# Side-chain replacements in a nanobody against a Paenibacillus MoaD/ThiS family protein

An aspartate projects from a loop of the target, a MoaD/ThiS family protein from Paenibacillus, placing a negative charge beside a stretch of hydrophobic strand residues. The binder is a nanobody modelled against this surface. All structures and binding outcomes described here are computed, and none has been measured.

Target sequence: MITVILPQFLTSLARNQQEIQVEVTDLAELENYLASSFPALKEKLWESNGTTKRNVLFVLNDNLIKFEDYKVIQFKQDDELNIILQFAGG

Starting nanobody sequence: QVQLVESGGGLVRTGGSLRLSCAASGSISSRHLFKWYRQAPGLQREWIATIGRKSLVYYASSVEGRFTGSRENEETVYLYLNNLEPEDTAVYYCEVFNLRTQESYWGQGTQVTVSS

Structure prediction before any mutation:
């Protein structure tokens, strides 16, 4: 069970929750969970081909995750995962 | 409350280098990220780097390979600007983003001018 902390702009896509509790062990499982439970939120965070959108970053327990580590990180119980958006071209 | 001061801007010739600094004061913790932006005259502000807790840095593609970010400590980050081109002329801004509260704080900016 991890806590996912959402950008303010996306909370309406998660029943107005800024934090959601999710039983997943990695980012691929998180994508699948969101595709089932909050599909509009998943569409804001992942491309249809399964890669993350370019402006999305993940922070695990206050540590920014390297892009090359996305497929190998393993979540532990009570981990906190911040999802943040970058302004691009703005 | 957080206040930011950018410094290190100036006039430099094409191919030159500068180091920008962003110093934060106030309540700063490991839950704060630093971001660098720039704004050229007549253009919209452009994100260029995000600097995490342990100097882990993400870059915009426009600056990757030329700019290097680092975090000195919880309150201070640097941006090293190398191989500067006239197109890099802009005001460079620092933002501190609080991961917990989602609040942002901005500095006043520092001018970088690259002459040909």
């Amino acid at each position: 069970m991890i806590t996912v902390i959402l950008p303010q702009f996306l909370t309406s896509l998660a029943r107005n929750q800024q934090e959601i509790q999710v039983e997943v062990t990695d980012l691929a499982e998180l994508e699948n969970y969101l595709a089932s439970s909050f599909p509009a939120l998943k569409e804001k965070l992942w491309e249809s081909n399964g890669t993350t959108k370019r402006n999305v970053l993940f922070v695990l327990n206050d540590n920014l995750i390297k892009f090359e580590d996305y497929k190998v990180i393993q979540f532990k119980q009570d981990d906190e995962l911040n999802i943040i958006l970058q302004f691009a071209g703005g | 409350q957080v206040q930011l001061v950018e410094s290190g801007g100036g006039l430099v010739r094409t191919g030159g280098s500068l180091r920008l600094s962003c110093a934060a004061s106030g309540s700063i913790s490991s839950r704060h990220l630093f971001k660098w932006y720039r704004q050229a005259p007549g253009l919209q502000r452009e994100w260029i780097a995000t600097i995490g807790r342990k100097s882990l840095v993400y870059y915009a593609s426009s600056v990757e390979g030329r700019f290097t970010g680092s975090r000195e400590n919880e309150e201070t980050v640097y941006l090293y600007l190398n191989n500067l081109e006239p197109e890099d002329t802009a005001v460079y801004y620092c933002e501190v983003f609080n991961l917990r509260t989602q609040e942002s704080y901005w500095g006043q900016g520092t001018q970088v001018t690259v002459s040909s």

Residues are numbered sequentially along each chain, without an antibody numbering scheme. In the starting model, binder Arg31 in CDR1 forms salt bridges with that aspartate, Asp62, and with target Glu80. CDR2 covers target Leu57 and the loop around Leu64, while CDR3 rests on target Val59, Asn82 and Ile84. Each variant is made from, and compared with, the working design, the highest-ranked sequence up to that point.

## L56V

With L56V in CDR2, predicted affinity increases. Valine packs against target Leu64 and Lys66 just as leucine does, so the shorter side chain appears sufficient. Elsewhere, binder Tyr58 gains a hydrogen bond to target Tyr70 and binder Gln102 bonds to the backbone of target Leu6 and Gln8, while binder Arg45 loses its backbone bond to target Gly90. The benefit may come from this resettling of the interface. Val56 enters the working design.

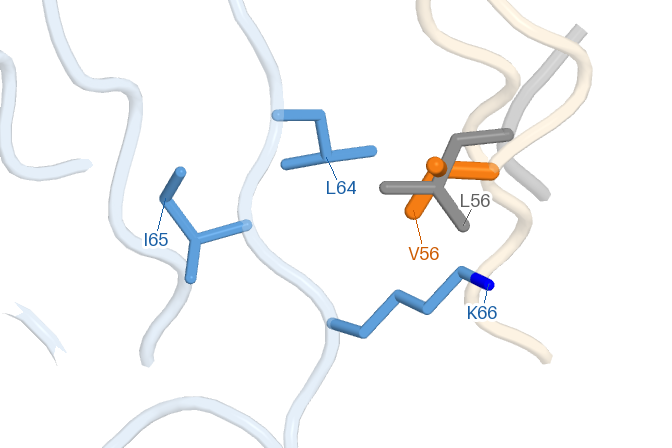
L56V is shown beside target Leu64, Ile65 and Lys66, with the old side chain in gray, the new one in orange and target residues in blue. Only one of the repeated predictions is pictured each time, with dashes for its possible hydrogen bonds; the text counts only contacts that most of the models share.

## L33T

The CDR1 replacement L33T ranks lower and is not kept. Leucine only grazes target Val59, and threonine makes no persistent contact. Binder Tyr58 also loses its packing on target Ile65 and its bond to Tyr70. Leu33 may help shape the binding surface in a way that a smaller, more polar residue cannot.

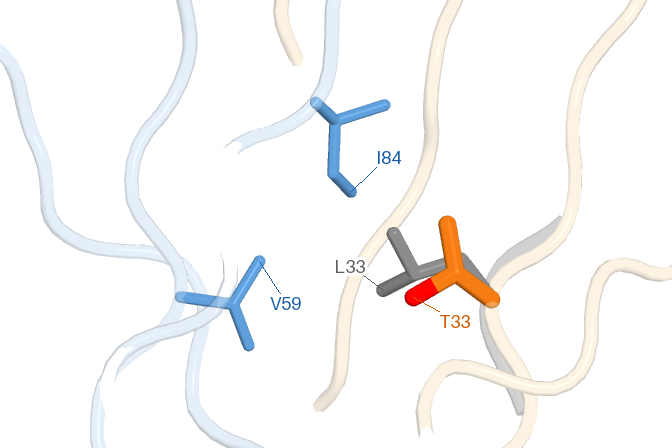
L33T is shown with target Val59 and Ile84.

## L33K

L33K scores far below the working design. The model yields no reliable binding arrangement, so lysine's contacts cannot be assigned. A charge near hydrophobic target Val59 is plausibly costly, and together with the threonine result this suggests a preference for a nonpolar side chain. Leu33 stays.

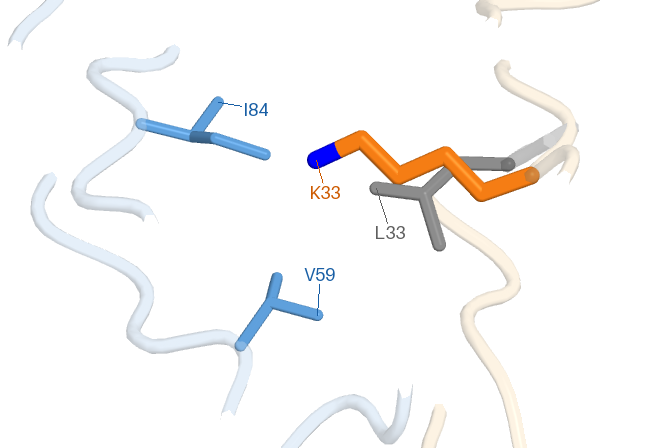
The L33K variant is laid onto the earlier design's pose, with target Val59 and Ile84 drawn.

## S30N and V56W

Combining S30N in CDR1 with V56W in CDR2 is computed to be strongly unfavorable. Binder Ser30 hydrogen bonds to target Asp62, whereas asparagine finds no lasting partner. Tryptophan retains packing on target Leu64 but not Lys66, and nearby binder Tyr58 loses its contacts with target Ile65, Tyr70 and the Phe67 backbone. The bulky ring may disturb CDR2, but either replacement could be responsible, and neither is retained.

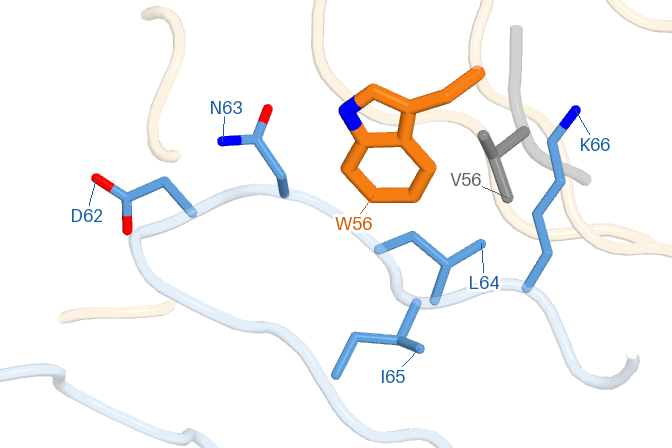
V56W is shown against the target loop from Asp62 to Lys66.

## R31K and K54R

The variant carrying R31K in CDR1 and K54R in CDR2 ranks higher. In the working design, binder Arg31 packs on target Asp62 and forms a salt bridge only there. Lysine preserves these contacts and bridges to target Glu80 as well, suggesting that its compact charged tip fits between the acids. Binder position 54 merely brushes target Asn63 with either side chain. Binder Ser30 gains packing on target Asp62, as does binder Gln102 on target Pro7. This comparison cannot divide the credit, and both replacements are carried forward.

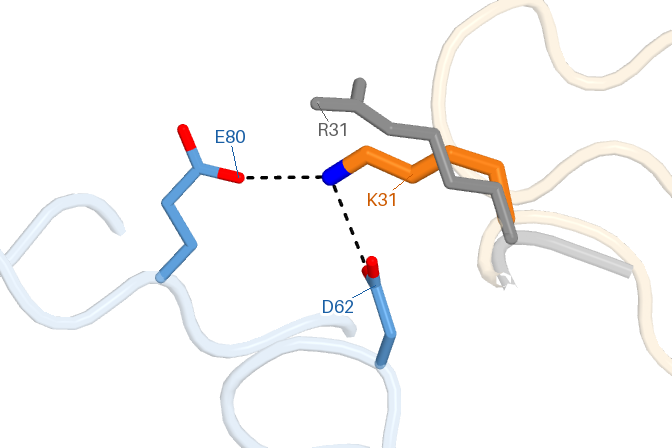
R31K is shown with target Asp62 and Glu80.

## L99D

Predicted affinity decreases sharply with L99D in CDR3. Leucine packs on target Val59, Asn82 and Ile84, and its backbone hydrogen bonds to Asn82. With aspartate, the complex cannot be modelled with confidence. A carboxylate would probably pay heavily for shedding water on this largely nonpolar patch, close to acidic target Asp62. Leu99 is kept.

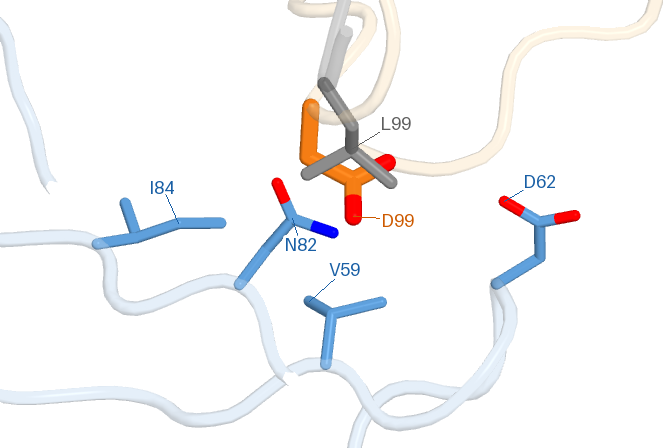
L99D is shown among target Val59, Asp62, Asn82 and Ile84.

## R100K

R100K in CDR3 leaves the ranking essentially unchanged. Arginine has only a marginal contact with target Gln18, and lysine has no consistent one. Binder Tyr58 loses packing on target Ile65 without evident cost. A flexible basic residue of either kind seems acceptable at this edge of the interface, and the working design retains Arg100.

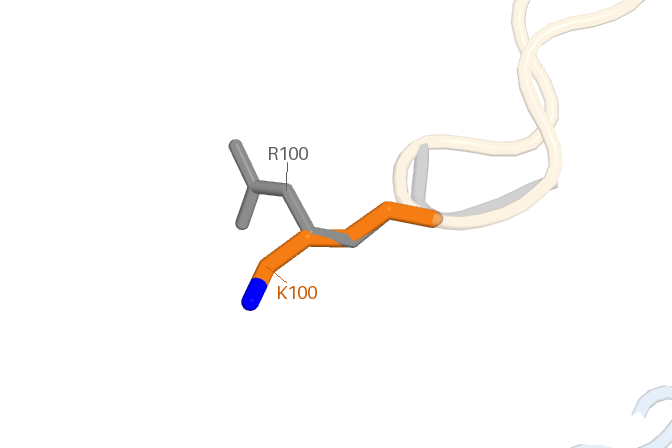
R100K is shown with no target residue close enough to be drawn.

## R100Y

R100Y is expected to hurt considerably. In place of arginine's glancing contact with target Gln18, tyrosine packs on target Ile5 and makes a backbone hydrogen bond to Gln18. Binder Trp47 also gains packing on target Ala88. These added contacts do not explain the decline, although loss of the positive charge, which lysine preserves, may contribute. The variant is discarded.

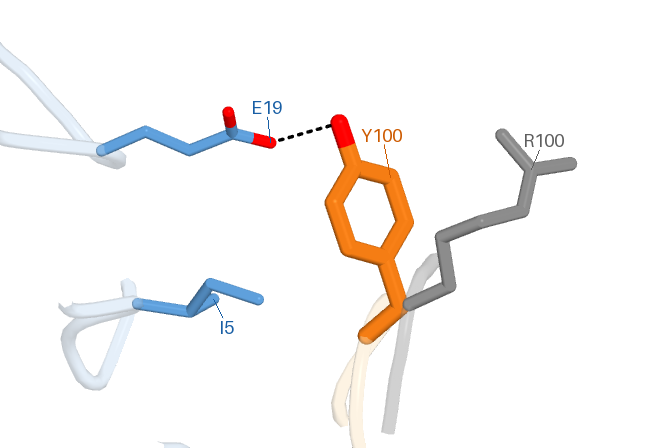
R100Y is shown with target Ile5 and Glu19.

## K31R

Restoring arginine with K31R, while binder Arg54 remains, scores below the working design. Arginine still packs on target Asp62 but lacks lysine's salt bridges to Asp62 and Glu80, and binder Ser30 no longer packs on Asp62. Binder Arg100 takes over the bridge to target Glu80, apparently without making up the difference. This variant isolates position 31 and supports lysine as the better fit in this setting, so Lys31 stays.

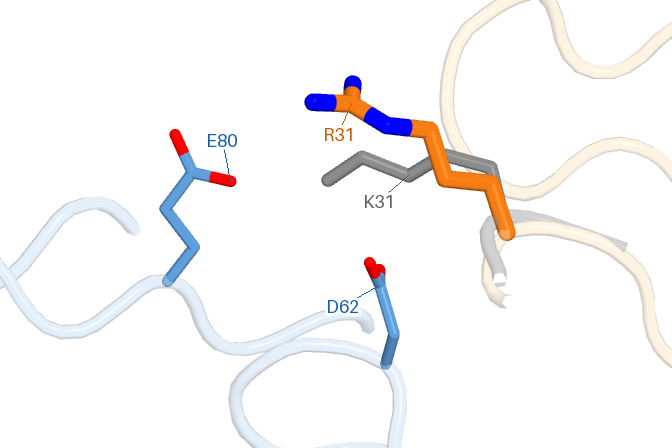
K31R is shown with target Asp62 and Glu80.

## F97K

The CDR3 replacement F97K ranks much lower. Phenylalanine lies against target Ile84, whereas lysine holds no stable contact. Binder Gln102 also loses its backbone bonds to target Leu6 and Gln8 and its packing on Pro7, although binder Arg100 gains a salt bridge to target Glu80. The ring probably both covers a hydrophobic surface and positions the rest of CDR3. Phe97 is retained.

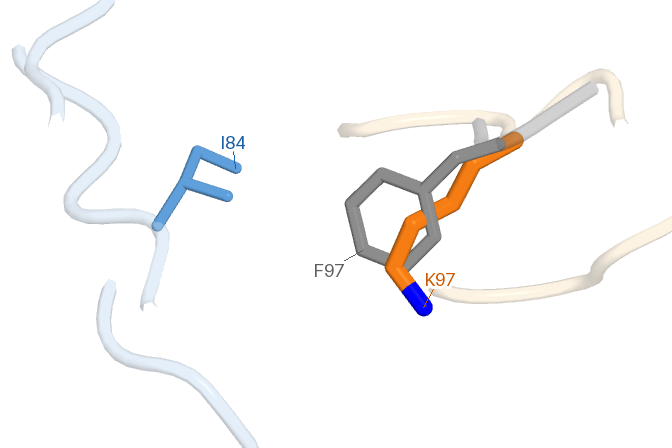
F97K is shown beside target Ile84.

## S30D and Y58W

Together, S30D in CDR1 and Y58W in CDR2 cause a large decrease in predicted affinity. Aspartate gives up serine's hydrogen bond and packing with target Asp62, possibly through charge repulsion. Binder Tyr58 packs on target Leu57 and Leu64 through Phe67, and bonds to Tyr70 and the Ile65 and Phe67 backbone. Tryptophan lacks those bonds and packs only on target Leu57, Phe67 and Tyr70.

Binder Arg53 gains packing on target Asp62, but binder Lys31 loses its bridge to target Glu80 and binder Leu99 its bond to target Asn82. The cost cannot be assigned to either replacement alone, and both are dropped.

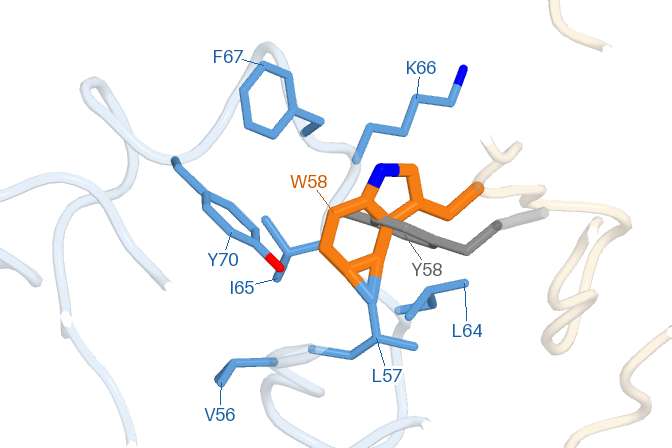
Y58W is shown with target residues including Leu57, Leu64, Phe67 and Tyr70.

## R53K and Q102Y

Pairing R53K in CDR2 with Q102Y in CDR3 is computed to be highly unfavorable. Binder position 53 trades a hydrogen bond to target Asn63 for packing on Asp62. Glutamine at binder position 102 bonds to the backbone of target Leu6 and Gln8 and packs on Pro7 and Gln8. Tyrosine instead bonds to the backbone of target Ile5 and Ile83 and packs on Leu6 and Pro7.

Binder Lys35 loses packing on target Gln86, while binder Arg100 gains a bridge to target Glu80. The contacts do not identify a clear cause, and neither replacement is adopted.

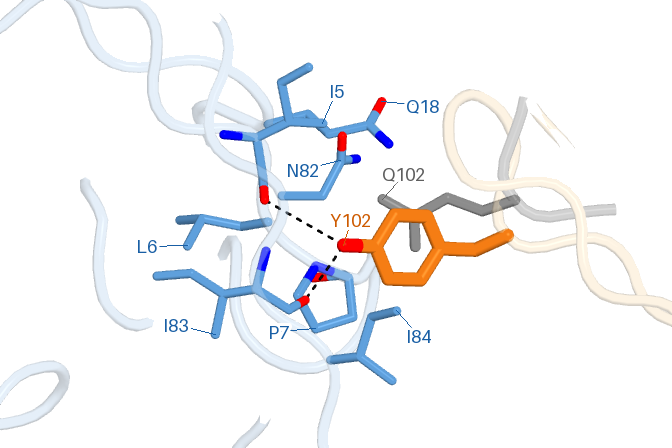
Q102Y is shown with target residues including Ile5, Leu6, Pro7 and Ile83.

## Y58H and L99F

Y58H in CDR2 with L99F in CDR3 scores about level with the working design. Histidine packs on target Leu57, Leu64, Phe67 and Tyr70, but of tyrosine's hydrogen bonds it keeps only that to the Ile65 backbone. Phenylalanine covers leucine's patch and extends to target Asp62, losing the backbone bond to Asn82. Binder Arg100 packs on target Ile5 and replaces Lys31 as the partner of target Glu80. Both replacements may be tolerated, or their effects may cancel. The working design is unchanged.

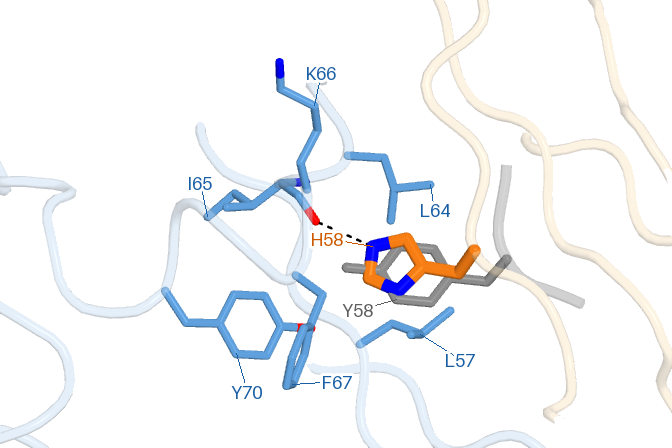
Y58H is shown with target Leu57, Leu64 through Phe67, and Tyr70.

## K31D

K31D in CDR1 is expected to hurt severely. Lysine bridges target Asp62 and Glu80, whereas the aspartate variant has no dependable modelled placement. Reversing the charge probably turns attraction to these acids into repulsion. Lys31 remains.

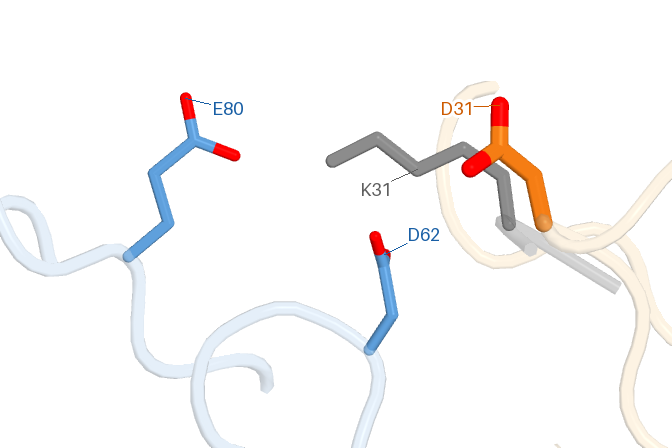
K31D is shown with target Asp62 and Glu80.

## S30E

With S30E in CDR1, predicted affinity decreases. Glutamate still packs on target Asp62, but serine's hydrogen bond gives way to a close approach of like charges. A small hydroxyl donor seems better suited here, consistent with the loss of this bond in the asparagine and aspartate variants. Ser30 is kept.

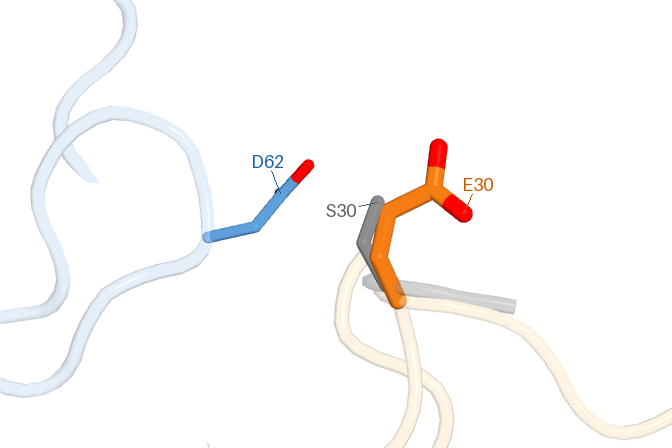
S30E is shown beside target Asp62.

## Y58V

Y58V in CDR2 scores above the working design. Valine keeps the packing on target Leu57, Leu64 and Phe67 while giving up tyrosine's hydrogen bonds and its packing on Ile65 and Lys66. Binder Thr50 gains packing on target Leu64, and binder Leu99 loses contact with target Ile84. The contacts alone do not account for the gain, but a compact side chain may let CDR2 settle more closely onto the hydrophobic patch. Val58 is carried forward.

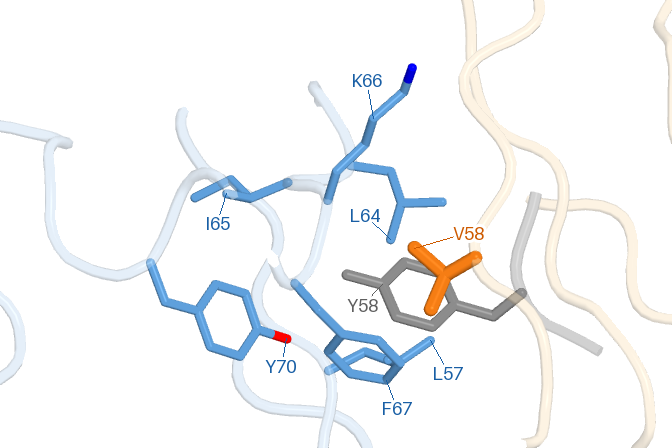
Y58V is shown with target Leu57, Leu64 through Phe67, and Tyr70.

## The resulting design

The best design overall carries R31K, K54R, L56V and Y58V. It ranks far above the starting nanobody, and its interface is predicted with confidence.

Final nanobody sequence: QVQLVESGGGLVRTGGSLRLSCAASGSISSKHLFKWYRQAPGLQREWIATIGRRSVVVYASSVEGRFTGSRENEETVYLYLNNLEPEDTAVYYCEVFNLRTQESYWGQGTQVTVSS

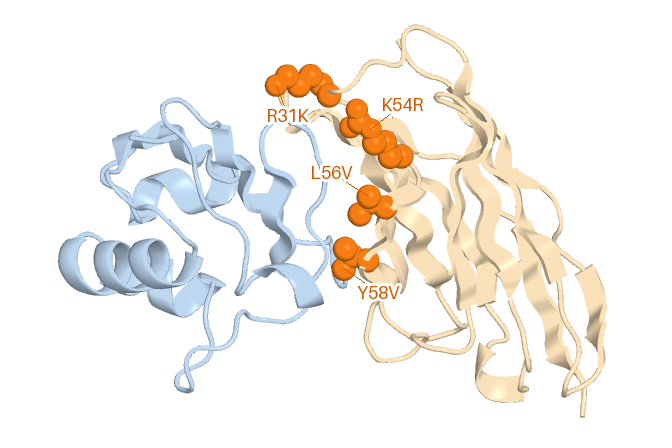
The final complex is shown with the target in pale blue, the binder in pale orange and side chains that differ from the start as orange spheres.

## What the predictions favor against this target

At target Asp62 and Glu80, the predictions favor a positive charge from binder position 31, preferably lysine, beside a small hydrogen-bond donor such as Ser30. The hydrophobic surface around target Leu57, Leu64 and Phe67 suits compact nonpolar side chains, with valine favored at binder positions 56 and 58. Near target Val59 and Ile84, the models prefer hydrophobic residues such as binder Leu33, Phe97 and Leu99.

Polar contacts border these patches in the final model. Binder Arg53 and Arg54 bond to target Asn63, binder Gln102 to the backbone of target Leu6 and Gln8, and framework Trp47 and CDR2 Thr50 to target Gln86, although their individual contributions are not isolated.

The predictions argue against acidic residues at binder positions 30 and 31, the charged replacements tried at 33, 97 and 99, and tyrosine at 100, where either arginine or lysine serves. Tryptophan at 56 or 58 and tyrosine at 102 are also suspect, though each appears only alongside another replacement. Overall, the models favor matched charge and compact hydrophobic packing over simply adding contacts.